Engineer: The target is a DUF2524 family protein from Bacillaceae: MVTNNELEHFLNKVQSVVDQGLDELLETKMIRENDPSDYSYIQFQLHELVEESDQLMKKFPDQHEQLSDVQQKIKEIQEVMVKGIF

The starting nanobody, numbered sequentially along its chain, is: QVQLQESGGGLVQTGGSLRLSCKASGRGLILRIVAWSRQAPGKQREFVASIRVSTGSTYYSGSVKGRFTVSRDNAKETVYLQMNDLKPEDSAVYYCAAPFVDSGLSVKSVKEYWGRGTQVTVSS

Predicted complex (target, then binder):
């Protein structure tokens, strides 16, 4: 149902955005004293990925567990971005 | 376990240069960010510079921008801080540090690893 190309493309996109978000979070943690990063662009991209995962789960129920696991990992990053802003 | 070791500190005259090294070691080590900080006697530790190891993107505090350069070797095991046009106010113990994520994407388990520091003294 979800082709290897569609799922692989989505997972690569997730990994790219998550890596960028993690780099932003970790850099901010090390700098953090006076000038935290602006997360708004990454948060927007993460939100779009959560929406895409929801669409893929509806279209391809046999992929539900894998896509749900990915979605959970995205939401963990979003949560830390909210808590890490002082 | 991640271990960081700074080297290259010493005594230098105003206007001089030094290069610090930060060597990271540890099983399964993947560094994402390496930062340099410094602490002078009686002062709070302050951020100096950082590098995103994967991309080489760097960030500098205003006090060192234009004088200091952070870089990494090809193996990404050593990060350098090139310090040029040194001033007495640059005198401090310099530390390298890295956040470490042990597994997966869990930012809730991030630990900070700090080196023991290396002394830089800039004489008038």
């Amino acid at each position: 149902m979800v082709t290897n190309n569609e799922l692989e493309h989505f997972l690569n996109k997730v990994q790219s955005v998550v890596d960028q978000g993690l780099d932003e979070l970790l850099e901010t943690k090390m700098i953090r004293e006076n000038d935290p990063s602006d997360y708004s662009y990454i948060q927007f991209q993460l939100h779009e990925l959560v929406e895409e995962s929801d669409q893929l789960m509806k279209k391809f129920p046999d992929q539900h567990e894998q896509l749900s696991d990915v979605q959970q990992k995205i939401k963990e990053i979003q949560e830390v971005m909210v808590k890490g802003i002082f | 376990q991640v271990q960081l070791q700074e080297s290259g500190g010493g005594l230098v005259q105003t206007g001089g240069s030094l290069r610090l090294s930060c060597k990271a070691s540890g099983r399964g080590l993947i560094l994402r960010i390496v930062a340099w900080s410094r602490q002078a006697p009686g002062k709070q530790r302050e951020f100096v510079a950082s590098i995103r190891v994967s991309t080489g993107s760097t960030y500098y505090s205003g006090s060192v921008k234009g004088r200091f350069t952070v870089s990494r070797d090809n193996a990404k095991e050593t990060v350098y801080l090139q310090m040029n046009d040194l001033k007495p106010e640059d005198s401090a113990v310099y530390y390298c540090a890295a956040p470490f994520v042990d597994s997966g994407l869990s930012v809730k388990s991030v630990k900070e690893y700090w080196g023991r520091g290396t002394q830089v003294t800039v004489s008038s």

Analyst: All structures and effects on binding discussed here are computed predictions, not laboratory measurements.

Engineer: The first trial is Y59F/E112Y. Binder Tyr59 rests against target Ile31, while binder Glu112 touches target Met30 and forms a salt bridge with Lys29. Hypothetically, would the pair make binding worse or better?

Analyst: Worse, by prediction, so the starting design remains the template that mutations are made on. The variant has no reliable bound pose. Losing the charge pair is a plausible cause, but the two mutations cannot be separated.

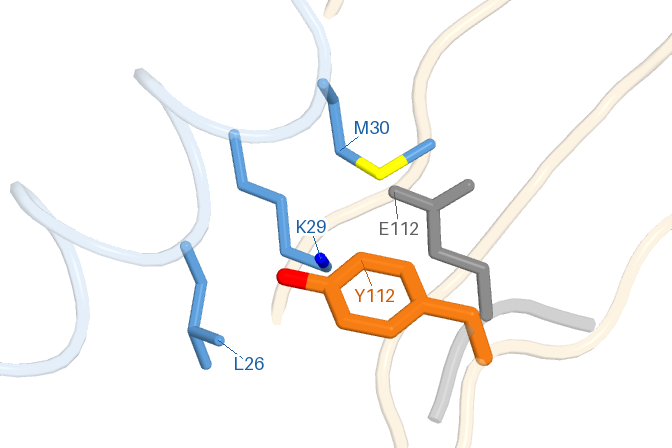
E112Y is overlaid on the earlier pose near target Leu26, Lys29 and Met30, with the old side chain gray, the new one orange and target residues blue. Dashes in these pictures mark polar contacts in a single prediction; the description keeps to bonds found in a majority of the models.

Engineer: Binder Arg32, in CDR1, forms salt bridges with target Asp19 and Asp23, bonds to the Asp19 backbone and touches Leu22 and Leu26. Binder Arg52, in CDR2, pairs with target Glu24 and Glu27. Does R32H/R52Y outperform the template?

Analyst: No, it is predicted to underperform by a wide margin, and no convincing complex emerges. Both arginines face an acidic stretch of helix, where tyrosine and a mostly neutral histidine probably cannot replace their positive charges.

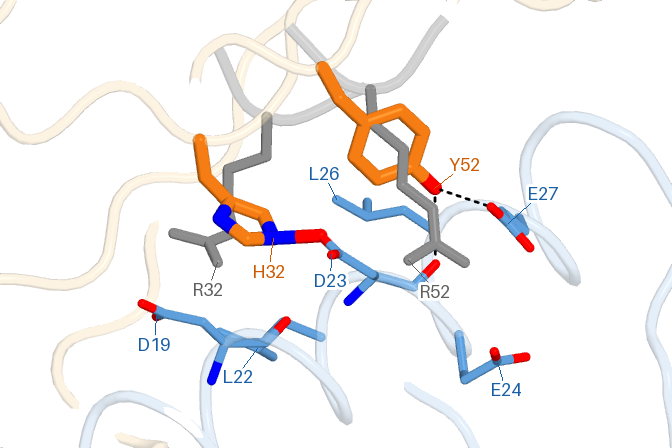
R32H/R52Y is shown with target Asp19, Asp23, Glu24 and Glu27.

Engineer: Ile33, in the binder's CDR1, lies against target Asp23, Leu26 and Glu27. Does I33L weaken or strengthen the association?

Analyst: It weakens the predicted association and leaves the pose uncertain. Leucine is just as large and about as hydrophobic, so shape may be what matters: isoleucine branches closer to the backbone.

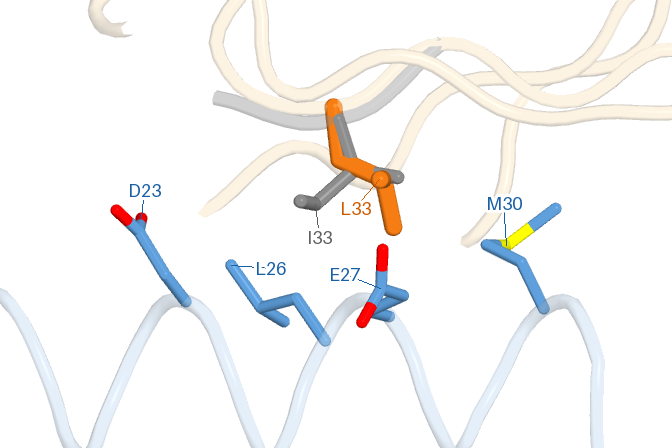
I33L is overlaid on the earlier pose beside target Asp23, Leu26, Glu27 and Met30.

Engineer: Suppose I33V/P99G were introduced, changing that same isoleucine along with CDR3's Pro99, which sits against target Leu26 and Met30. What would happen to binding?

Analyst: It is predicted to improve, and this variant becomes the template. Val33 keeps the isoleucine's contacts and adds target Met30, while Gly99 only grazes Leu26 and Met30. Valine preserves the early branch with less bulk, and glycine may let CDR3 settle differently, though neither can be credited alone.

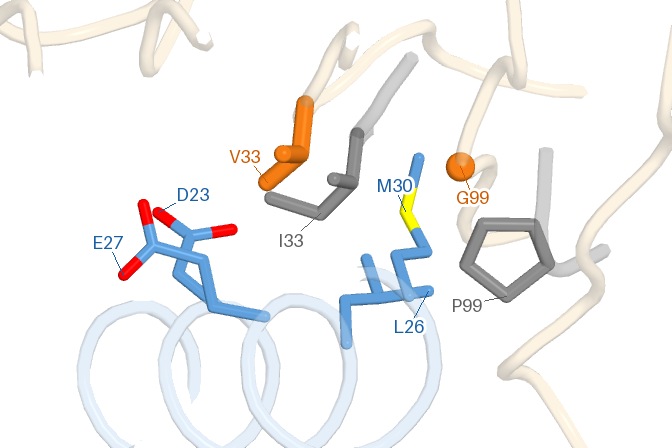
I33V/P99G is shown with target Asp23, Leu26, Glu27 and Met30.

Engineer: Binder Arg52 now lies against target Asp23 and Glu27, with salt bridges to Glu24 and Glu27. Is the R52K variant a weaker or stronger partner?

Analyst: Much weaker, the prediction suggests, with no dependable pose. Lysine keeps the charge, so charge alone seems insufficient. Arginine's broad guanidinium group may span two glutamates in a way that a single amino group cannot.

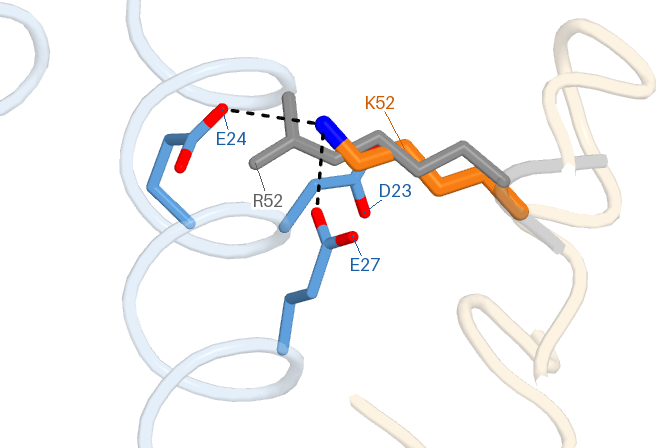
R52K is shown with target Asp23, Glu24 and Glu27.

Engineer: Binder Arg32 still pairs with target Asp19 and Asp23 and touches Leu26, while CDR3's Ala98 just brushes target Met30. Hypothetically, would R32Y/A98V make binding worse or better?

Analyst: Far worse, as modelled, and the binder cannot be placed with confidence. Removing two salt bridges is the obvious suspect, although the bulkier valine could also contribute.

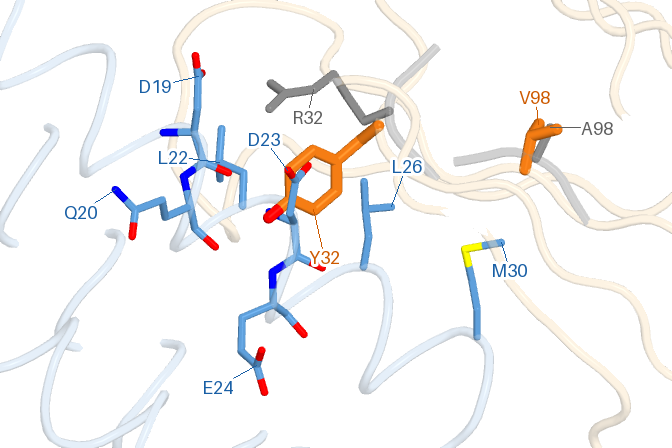
R32Y/A98V is overlaid on the earlier pose near target Asp19, Asp23, Leu26 and Met30.

Engineer: Binder Val33 nestles among target Asp23, Leu26, Glu27 and Met30. Does V33H outperform the template?

Analyst: No, it underperforms in the prediction. His33 keeps all those neighbors and adds a hydrogen bond to the target's Asp23 backbone, but binder Arg32 and Arg52 lose their packing against target Asp19 and Glu27, respectively. The larger ring may disturb the arginines more than its new bond is worth.

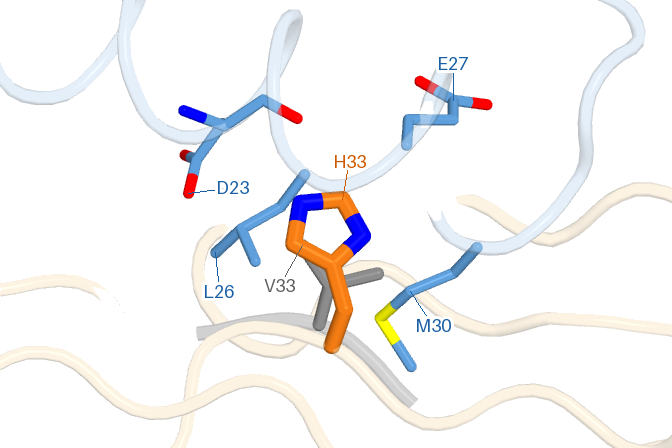
V33H is shown among target Asp23, Leu26, Glu27 and Met30.

Engineer: Ala97 and Ala98, at the start of the binder's CDR3, hardly reach target Met30. Does A97V/A98L weaken or strengthen the association?

Analyst: It is computed to weaken it. Val97 makes fuller contact with Met30, but Leu98 still only skims it, and binder Leu105 loses target Val14 and Gln15. Extra bulk at the base of the loop may shift the residues farther along.

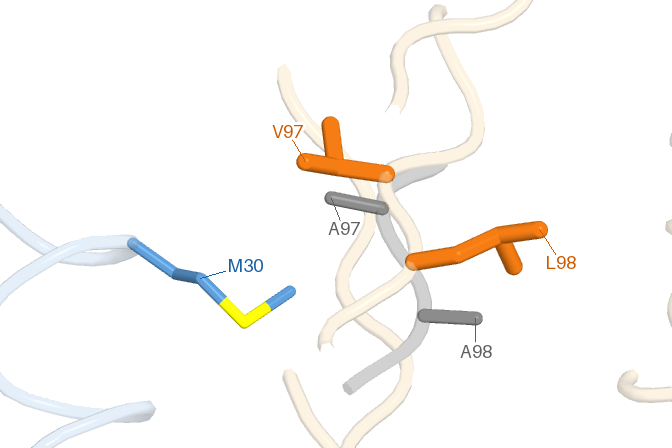
A97V/A98L is shown with target Met30.

Engineer: Binder Gly99 grazes target Leu26 and Met30, and binder Lys108, also in CDR3, has no lasting target contact. Suppose G99L/K108G were introduced. What would happen to binding?

Analyst: It would be expected to weaken. Leu99 does settle against Leu26 and Met30, but binder Val33 loses target Glu27 and Met30. The leucine may compete with Val33 for space, or Gly108 may loosen the loop.

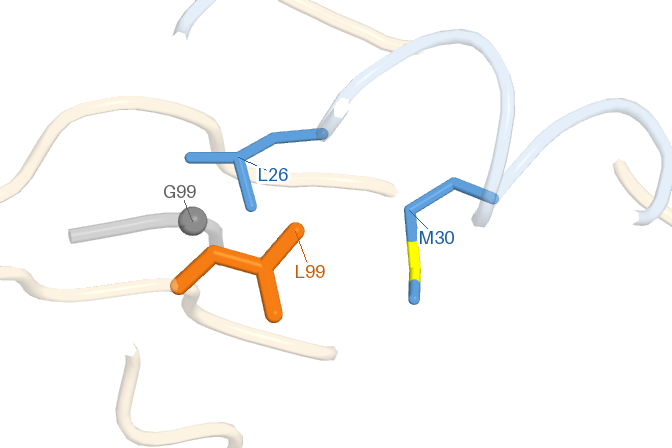
G99L is shown with target Leu26 and Met30.

Engineer: Next is R32Y alone, replacing the binder arginine that meets target Asp19, Asp23 and Leu26. Is this variant a weaker or stronger partner?

Analyst: Far weaker, according to the prediction, with no trustworthy pose. So R32Y does heavy damage even without A98V. An aromatic ring might cover Leu26, but it offers the two aspartates no countercharge, which probably explains the loss.

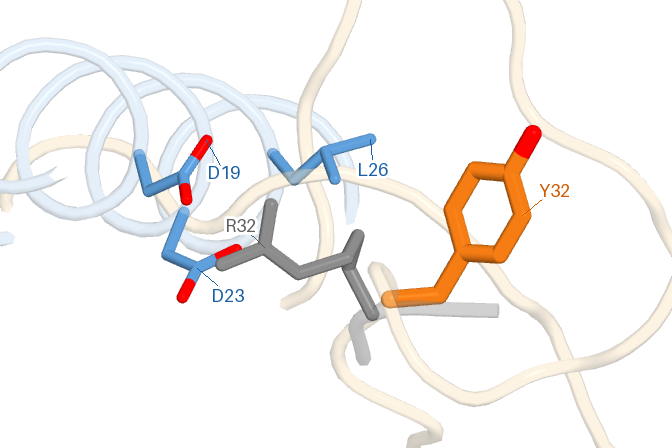
R32Y is overlaid on the earlier pose beside target Asp19, Asp23 and Leu26.

Engineer: Binder Val34 in CDR1 makes only glancing contact with target Met30, as does Phe100 in CDR3 with target Leu26. Hypothetically, would V34P/F100M make binding worse or better?

Analyst: Much worse, by prediction, and no clear binding pose is found. Such faint contacts do not explain that. Proline removes a backbone hydrogen bond donor and may distort the strand beside binder Val33, or the phenylalanine may be needed to support CDR3.

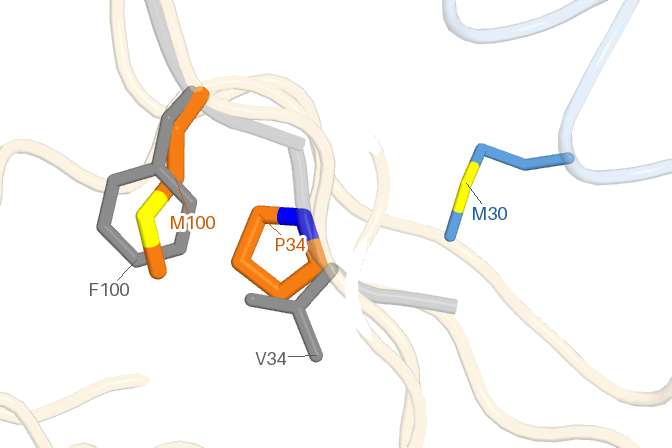
V34P/F100M is shown with target Met30.

Engineer: Back to binder Arg52, with its salt bridges to target Glu24 and Glu27. Does R52S outperform the template?

Analyst: No, it is predicted to underperform. Ser52 makes no sustained contact, presumably being too short, although binder Ser54 gains a hydrogen bond to target Asp23. The loss is smaller than with lysine, which again suggests that fit matters here beyond charge.

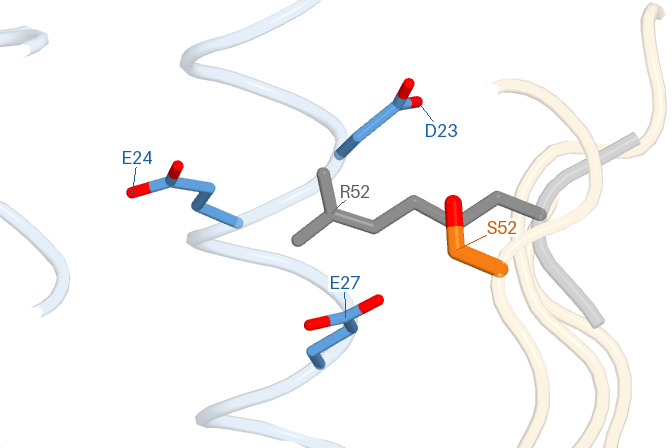
R52S is shown with target Asp23, Glu24 and Glu27.

Engineer: R52G/V107P changes that same glutamate-binding arginine together with CDR3's Val107, which leans on target Ile77 and Val80. Does it weaken or strengthen the association?

Analyst: It greatly weakens the modelled association, leaving no credible pose. Glycine cannot make the salt bridges, and proline may bend CDR3 away from a hydrophobic patch. How the loss divides between them is unknown.

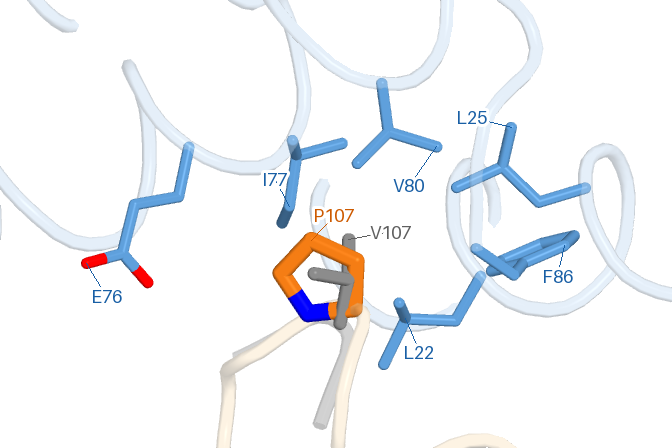
V107P is shown with target Leu22, Glu76, Ile77 and Val80.

Engineer: Suppose G99A were introduced, adding a methyl group where the binder's glycine skims target Leu26 and Met30. What would happen to binding?

Analyst: Little change is predicted, and the template keeps Gly99. Ala99 contacts Leu26, and binder Ser50 gains a hydrogen bond to target Glu27, but binder Val101 and Val110 lose target Leu22. The gains and losses appear to cancel, so a methyl group seems tolerable.

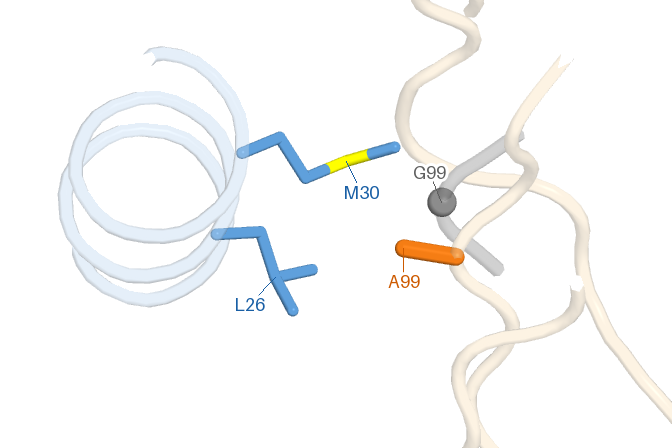
G99A is shown with target Leu26 and Met30.

Engineer: Binder Ala98 is only marginally in contact with target Met30. Is the A98D variant a weaker or stronger partner?

Analyst: Much weaker, it appears from the prediction, and its pose is unresolved. A carboxylate is probably costly in a sheltered spot near methionine, and it may also upset the base of CDR3.

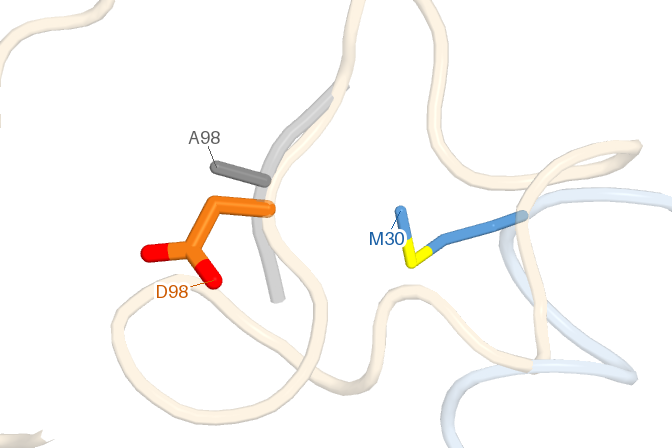
A98D is overlaid on the earlier pose beside target Met30.

Engineer: Gly104, in the binder's CDR3, lightly brushes target Gln15. Hypothetically, would G104R make binding worse or better?

Analyst: Better, as computed, so G104R joins the template. Arg104 lies against Gln15, makes a backbone hydrogen bond with it and forms a salt bridge with target Asp19, while binder Leu105 gives up target Val14 and Gln15. Another positive charge near the acidic helix plausibly helps.

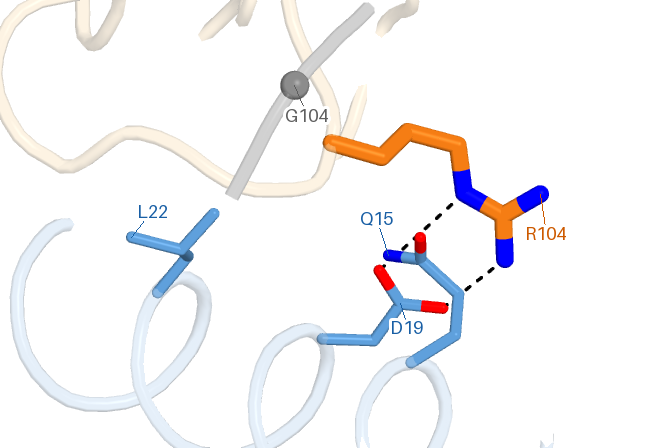
G104R is shown with target Gln15, Asp19 and Leu22.

Engineer: Next door, binder Leu105 rests on target Val18. Does L105I outperform the template?

Analyst: No, its predicted binding is poorer. Ile105 keeps Val18 and adds target Lys73, but binder Val107 loses target Leu22 and Glu76. Branching near the backbone may reposition the loop at Val107's expense.

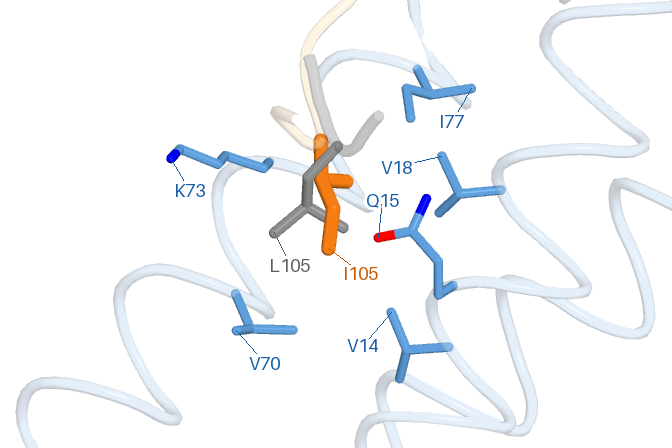
L105I is shown with target Val14, Val18, Lys73 and Ile77.

Engineer: In the current template, Tyr59 of the binder's CDR2 scarcely reaches target Glu33. Does Y59S weaken or strengthen the association?

Analyst: It strengthens the predicted association and is carried forward. Ser59 has no persistent target contact, so local contacts do not explain the gain. Farther away, binder Arg104 trades target Gln15 for a backbone hydrogen bond with Lys73, and binder Leu105 gains target Leu22. Removing the ring may let the nanobody sit a little differently.

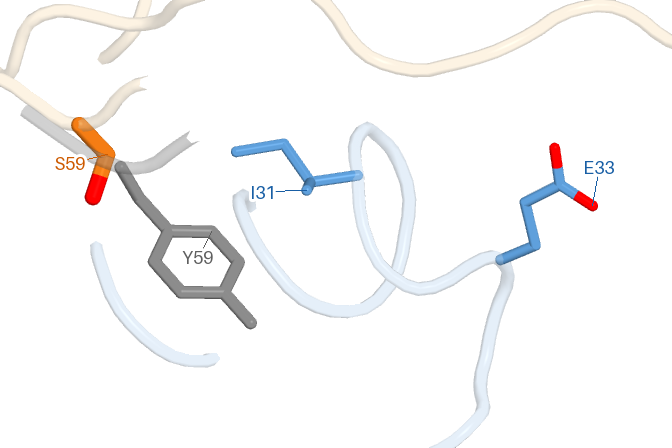
Y59S is shown with target Ile31 and Glu33.

Engineer: Which design is best overall?

Analyst: The one carrying I33V/Y59S/P99G/G104R. It is predicted to bind far better than the starting design, with moderate confidence in the modelled interface. Its sequence is: QVQLQESGGGLVQTGGSLRLSCKASGRGLILRVVAWSRQAPGKQREFVASIRVSTGSTSYSGSVKGRFTVSRDNAKETVYLQMNDLKPEDSAVYYCAAGFVDSRLSVKSVKEYWGRGTQVTVSS

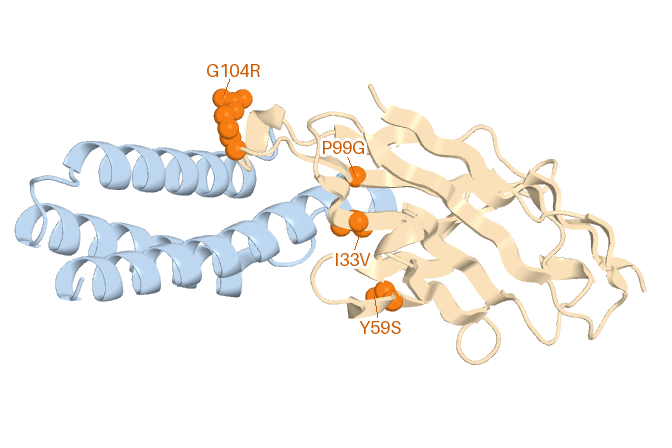
The whole final complex is shown with the target pale blue, the binder pale orange and the side chains that differ from the start as orange spheres.

Engineer: What does this target want from a binder?

Analyst: The predictions favor arginines facing its acidic helix: binder Arg32 for target Asp19 and Asp23, and binder Arg52 for target Glu24 and Glu27. Every variant that replaces either fares worse, even with lysine at 52. Arginine is also favored over glycine at binder position 104, though its role is less certain, since in the final complex its only steady contact is the backbone hydrogen bond with target Lys73.

Beside those charges, the predictions favor hydrophobic side chains of the right shape. Compact binder Val33 fits against target Leu26 and Met30, while binder Ala35 and Phe47 meet target Ile31. In CDR3, Leu105 and Val107 cover target Leu22, with Val107 extending to Ile77 and Val80, and binder Val110 meets target Leu26 and Phe86. Binder Glu112 and Arg45 add salt bridges to target Lys29 and Glu33, respectively, though no trial isolates their value.

Small residues are favored elsewhere in the binder: alanine at 97 and 98, glycine or alanine at 99, and serine at 59. The predictions argue against leucine or histidine at 33, aspartate at 98, isoleucine at 105 and, on the evidence of paired mutations only, added bulk at the base of CDR3 or proline at 34 or 107. A new contact is not enough to improve predicted binding, so each should be weighed against what it costs the neighboring residues.